# Mutations in a minibinder against ScmD

The target was the SynChlorMet cassette protein ScmD from Marinilabiliaceae.

Target sequence: MDVSLVYRKNERFVEKAIGEEKVLVPLTDNVADMNKVYNLNEVASFIYDAIDGVKSMADLKSVLLENYEVTEEVALNDIKYFITDMVDKGVLSIKS

Starting binder: DLMRIYRILLEEVEASPYLKRAFEEKKREMERRKGEEIEGMSEERRLNMLVYLLAIVLIFYSP

In silico complex, binder last:
């Protein structure tokens, strides 16, 4: 996974903040897609909020390290896991 | 996990008669479009669908 890649949010998912967490839901007319509801815990929500279509994965790592007491290895692994999961779910896609 | 989210969203919607009505109307609309009642779904699928509907109502119908 190339840490210089930039990701973007799929605008067909909308979000509802629940304290420090979020739920993501699809904006869809297809009932089969309406049960694709994803809860983001606090850290996932923070990473999701930091994604702006400009920050690379390396930039996201720096942002996470500035805001959480974690090692670089943990931060990068958390971001890789989150992004892979969100791309698989269609919430994120590669921009560049 | 999703049950906790459901309870929080439901509490927010039920605090407003307007949002509660909007939620019930959205639920019936979804059931009509697909010919399937939410109460007849599996518990897991029902929970996901209810969270979806509650979230949509809160996002788009909140004052």
């Amino acid at each position: 996974m190339d840490v210089s890649l930039v990701y973007r949010k799929n605008e067909r998912f909308v979000e509802k903040a629940i304290g420090e967490e979020k739920v993501l839901v699809p904006l869809t007319d297809n009932v089969a897609d309406m049960n694709k509801v994803y809860n983001l815990n606090e850290v996932a929500s923070f990473i999701y909020d930091a994604i702006d279509g400009v920050k690379s994965m390396a930039d996201l790592k720096s942002v996470l390290l500035e805001n959480y007491e974690v090692t670089e290895e943990v931060a990068l692994n958390d971001i890789k896991y989150f992004i892979t999961d969100m791309v698989d779910k269609g919430v994120l896609s590669i921009k560049s | 996990d999703l049950m906790r989210i459901y309870r929080i969203l439901l509490e927010e919607v039920e605090a407003s008669p307007y949002l509660k009505r909007a939620f019930e109307e959205k639920k019936r609309e979804m059931e009509r479009r697909k010919g399937e009642e939410i109460e007849g779904m599996s518990e897991e699928r029902r929970l996901n669908m209810l969270v979806y509907l509650l979230a949509i109502v809160l996002i788009f119908y909140s004052p």

Every structure and binding effect described here was computed rather than measured.

## K34→H + E37→Q

Binder K34 lay against target V31, while E37, also on helix 2, made no steady contact. In this model, K34→H + E37→Q appeared to leave the binder better at binding the target. H34 kept the contact with target V31, and Q37 grazed the same residue. Less charge beside a nonpolar side chain may have helped. Both mutations were carried forward.

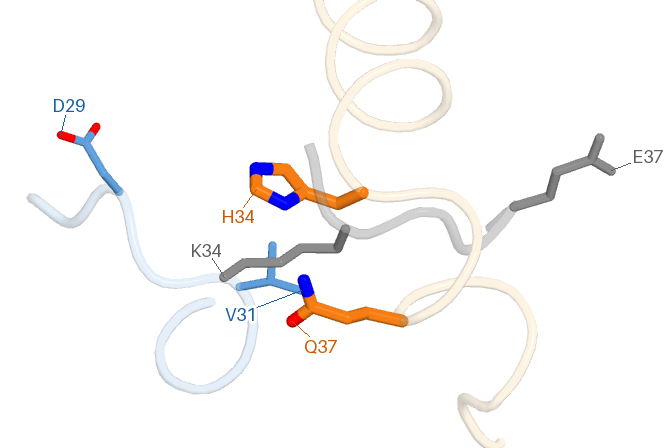
K34→H + E37→Q near target D29 and V31, with old side chains gray, new ones orange and target residues blue. Here and below, any dashes link polar atoms that lie close in one sampled model; the text counts only contacts that most of the models share.

## H34→D + I59→Y

Binder H34 touched target V31, and I59 lay across target strand residues V14, E15 and K16. With H34→D + I59→Y, the target was predicted to find the binder a far looser partner than the best design so far. D34 still met target V31, but Y59 reached only target V14. A carboxylate against valine, an ill-fitting ring, or both could have been responsible.

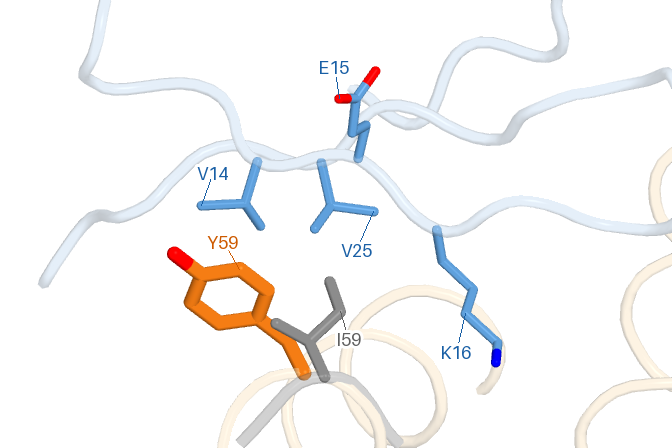
I59→Y beside target V14, E15, K16 and V25.

## E12→Q + Y52→H

Binder E12 formed a salt bridge with target K16. Y52 nestled among target V25, P26, T28 and M34, hydrogen-bonding to the T28 backbone. Once the binder took on E12→Q + Y52→H, its modelled engagement was impaired. Q12 only brushed target K16, and H52 lost target T28 and M34, bonding instead to the P26 backbone. New hydrogen bonds from binder N48 to the target backbone apparently did not compensate.

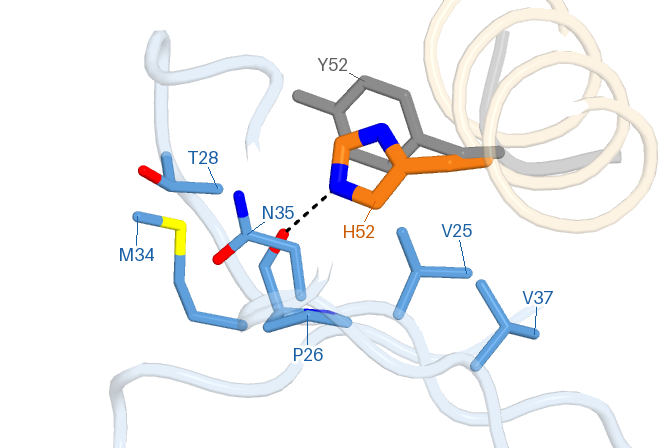
Y52→H among target V25, P26, T28 and M34.

## I8→V + A22→I + R45→Q + R46→K

Binder I8 rested on target I18, R45 grazed target A32 and N35, and A22 and R46 had no steady contacts. Predicted affinity following these four mutations turned out higher, and all were kept. V8 still met target I18 and Q45 grazed target N35. Binder M49 gained target V31, while Y52 lost some packing. Removing the charge at position 45 may have helped, but the contacts offered no clear explanation.

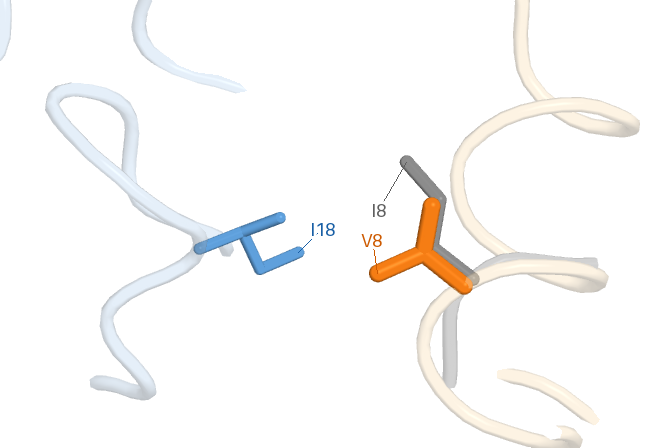
I8→V beside target I18.

## D1→A + M30→F

Binder D1 skimmed target N39, and M30 leaned on target M34. Introducing D1→A + M30→F lowered computed binding. A1 made no steady contact, while F30 covered target V31 and M34, and binder M49 lost target V31. The rigid ring may have crowded a space that flexible methionine shared more easily.

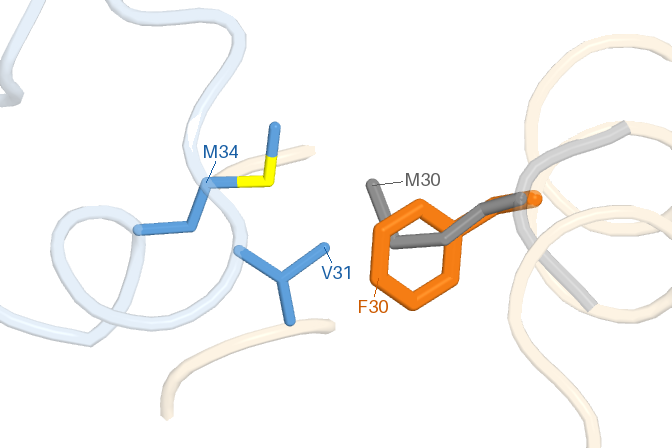
M30→F beside target V31 and M34.

## Q37→E + G40→E + Q45→E + A55→L

Binder A55, on helix 3, sat against target V25. Q37 and Q45 lightly touched target V31 and N35, respectively, and G40 had no steady contact. When these mutations entered the best design so far, predicted binding was greatly weakened. L55 reached target K16, V23 and V25, but binder M49 lost target V31 and M34. Leucine may have wedged the helix out of position, although the added negative charges could also have been costly.

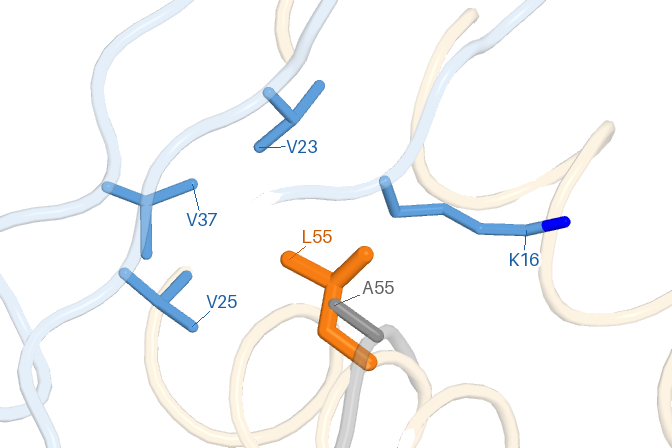
A55→L among target K16, V23, V25 and V37.

## L9→W + Q45→Y + V51→I + L58→N

Binder L9 lay on target K16 and I18, L58 on target K16, and V51 on target V37, while Q45 grazed target N35. In this model, the four mutations appeared to leave the binder far worse at binding. Y45 hydrogen-bonded to the backbone of target V31 and A32, and N58 to target K16. However, W9 traded target K16 for V23, I51 lost contact, and the binder's E12 salt bridge broke. The new hydrogen bonds seemingly could not offset disturbed packing around target K16.

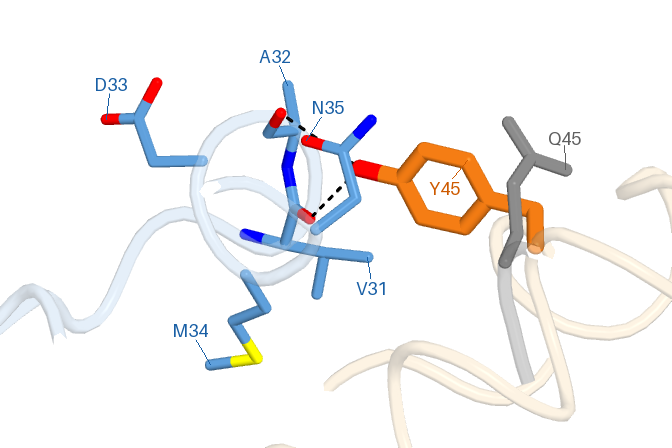
Q45→Y near target V31, A32 and N35.

## N48→L + V51→I + Y52→K + I59→L

Along binder helix 3, N48 met target N35, V51 met target V37, Y52 engaged target P26, T28 and M34, and I59 spanned target V14 to K16. With all four replaced, the target was expected to find the binder a much looser partner. L48 added target V37, I51 made only glancing contacts, and L59 lost target E15. K52 kept the hydrogen bond to target T28 but lost target M34, so the aromatic ring may have mattered beyond that bond.

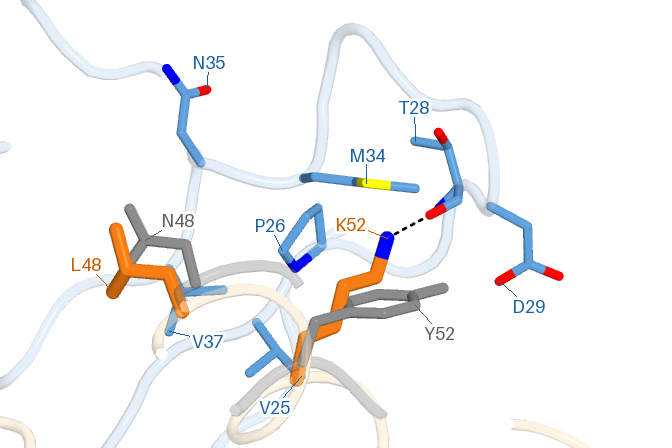
Y52→K + N48→L near target P26, T28, M34, N35 and V37.

## L9→R + H34→Y + Q45→T + F60→P

Binder L9 touched target K16 and I18, H34 touched target V31, Q45 brushed target N35, and F60 covered target V14 and L27. When the binder took on these mutations, its predicted engagement was severely impaired. The complex could not be modelled reliably, leaving no contacts to interpret. Arginine might have been repelled by target K16, and proline might have distorted the end of helix 3.

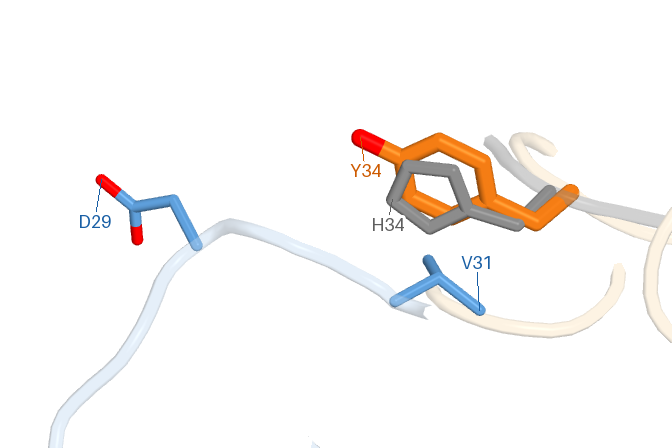
H34→Y near target D29 and V31, with the variant laid onto the earlier design's pose.

## M41→F + N48→I + Y52→I + I59→V

Binder loop residue M41 skimmed target V31, and N48 met target N35. Y52 engaged target P26, T28 and M34, and I59 spanned target V14 to K16. Computed affinity following these mutations turned out lower. F41 settled on target V31 and I48 spread over target M34, N35 and V37, but I52 lacked the hydrogen bond to target T28, and V59 kept only target K16. Extra nonpolar contact apparently did not repay those losses.

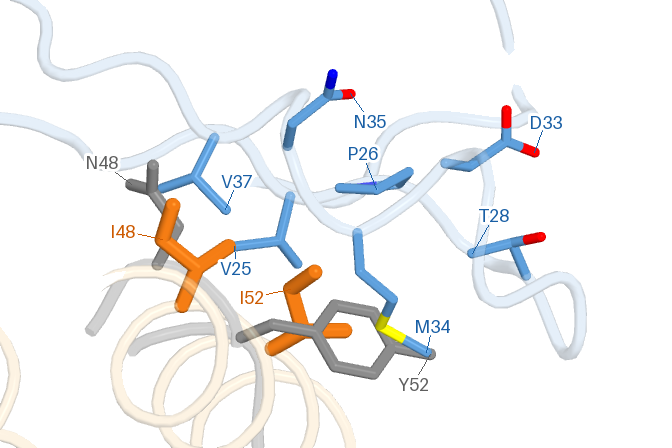
Y52→I + N48→I near target P26, T28, M34, N35 and V37.

## V51→I + F60→I

Binder V51 rested on target V37, and F60 on target V14 and L27. Introducing V51→I + F60→I left predicted binding about the same, and the pair was not adopted. I51 only grazed target V23 and V37, and I60 made no steady contact. This suggested that the original contacts at these positions contributed little.

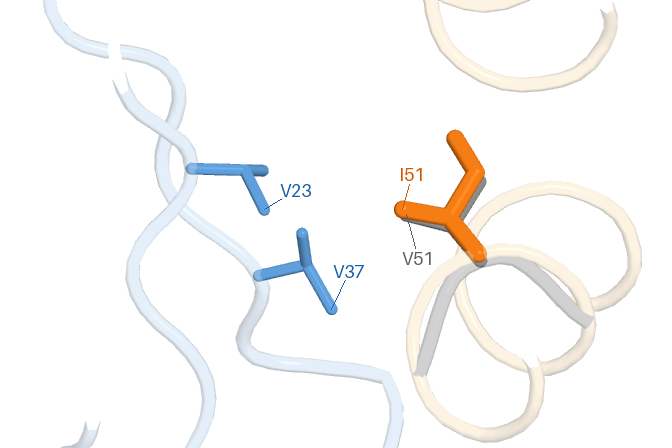
V51→I beside target V23 and V37.

## Q45→V + N48→S

Binder Q45 brushed target N35, and N48 lay against it. When Q45→V + N48→S was introduced into the best design so far, modelled binding improved, and both mutations were retained. V45 and S48 each sat against target N35, although binder M49 lost target V31. Shorter side chains may have let this target loop fit more comfortably against helix 3.

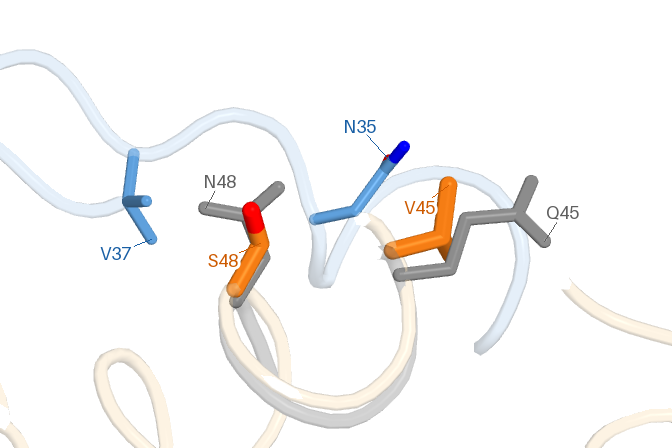
Q45→V + N48→S beside target N35 and V37.

## D1→E + L9→A

Binder D1 had no steady contact at this stage, whereas L9 lay on target K16 and I18. In this model, D1→E + L9→A appeared to leave the binder much worse at binding. E1 stayed clear of the target, and A9 scarcely reached target I18. The loss of leucine's nonpolar bulk against the strand was the likelier cause.

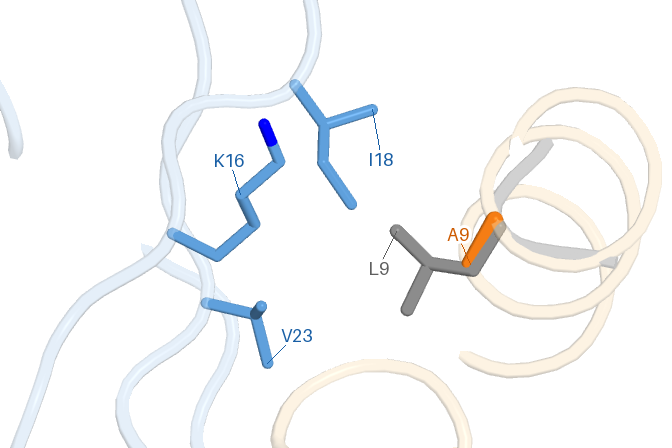
L9→A near target K16, I18 and V23.

## R4→K + I38→E + Y52→S + F60→V

Binder R4 formed a salt bridge with target E21, and I38 grazed target V31. Y52 engaged target P26, T28 and M34, and F60 covered target V14 and L27. With these mutations built in, the target was predicted to find the binder a far looser partner. K4, E38 and V60 made no steady contacts, and S52 offered only a hydrogen bond to the backbone of target M34. Since losing the F60 contacts had been tolerated earlier, the missing tyrosine and salt bridge were stronger suspects.

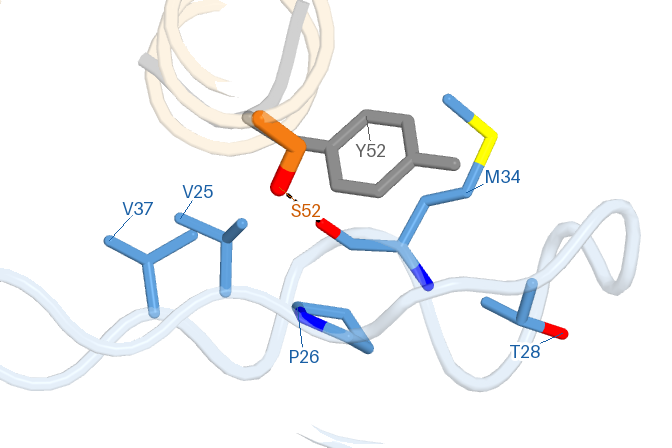
Y52→S among target P26, T28 and M34.

## L9→K + V45→Y + L58→Y + F60→R

Binder L9 and L58 both lay against target K16, with L9 also on target I18. V45 met target N35, and F60 met target V14 and L27. Once the binder took on these mutations, its computed engagement was greatly impaired. No dependable bound structure emerged. Placing positive charges near target K16, where nonpolar side chains had been, was one plausible cause.

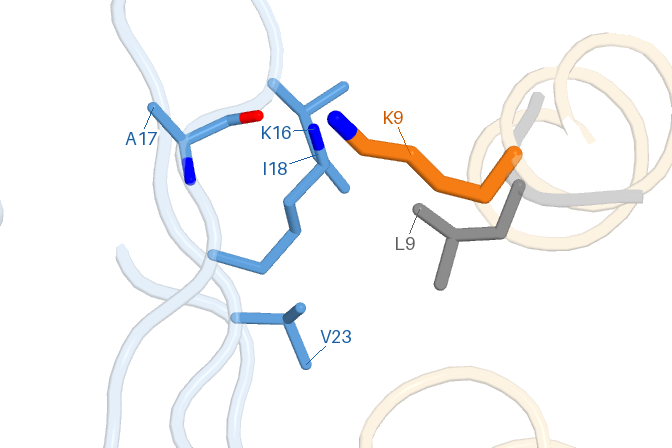
L9→K near target K16, I18 and V23, with the variant laid onto the earlier design's pose.

## I56→V + F60→W

Binder I56 rested on target V25, and F60 on target V14 and L27. Predicted affinity following I56→V + F60→W turned out far lower. V56 no longer reached target V25, while W60 kept both of phenylalanine's partners. A gap at position 56 or strain from the larger ring could have contributed, though the contacts did not readily explain so large a drop.

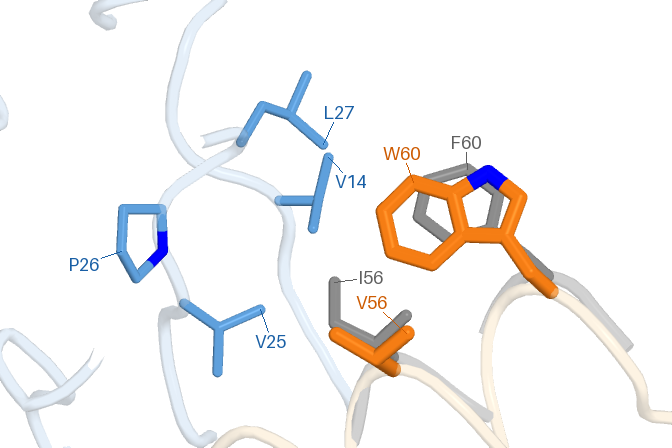
I56→V + F60→W near target V14, V25 and L27.

## What ScmD wanted from a binder

The best design overall was the variant that added Q45→V + N48→S, and it was predicted to bind far better than the start. Altogether it carried I8→V + A22→I + K34→H + E37→Q + R45→V + R46→K + N48→S.

Final binder: DLMRIYRVLLEEVEASPYLKRIFEEKKREMERRHGEQIEGMSEEVKLSMLVYLLAIVLIFYSP

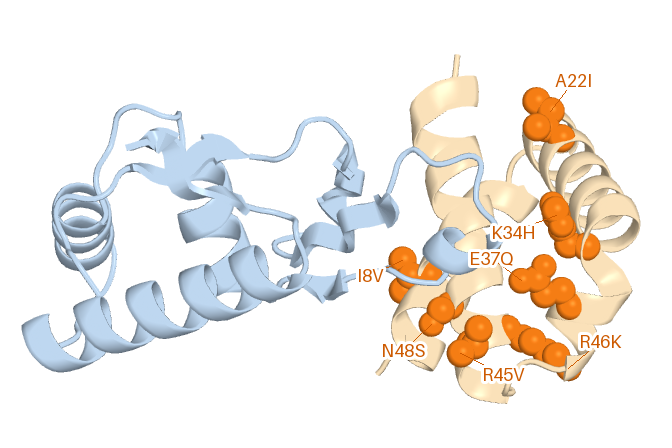
The final complex, with the target pale blue, the binder pale orange and side chains that differ from the start as orange spheres.

Mutations always came in groups, so preferences at single positions remained inferences. Along the target's strands, the predictions favored aliphatic side chains of matched size: binder L9 on target K16 and I18, I59 across target V14 to K16, L58 on target K16, and small A55 with I56 on target V25. Salt bridges from binder R4 and E12 to target E21 and K16 accompanied this packing. At binder position 52 they favored tyrosine, which combined a ring against target P26 and M34 with a hydrogen bond to the T28 backbone.

Near target V31 and N35, the predictions favored modestly sized, largely uncharged side chains: binder H34, Q37, V45 and S48. The contacts of binder V51 and F60 appeared more dispensable. The predictions disfavored every variant that replaced binder L9, Y52 or I59, enlarged M30 or A55, broke a salt bridge, or put an acidic side chain beside target V31, even when new contacts formed elsewhere.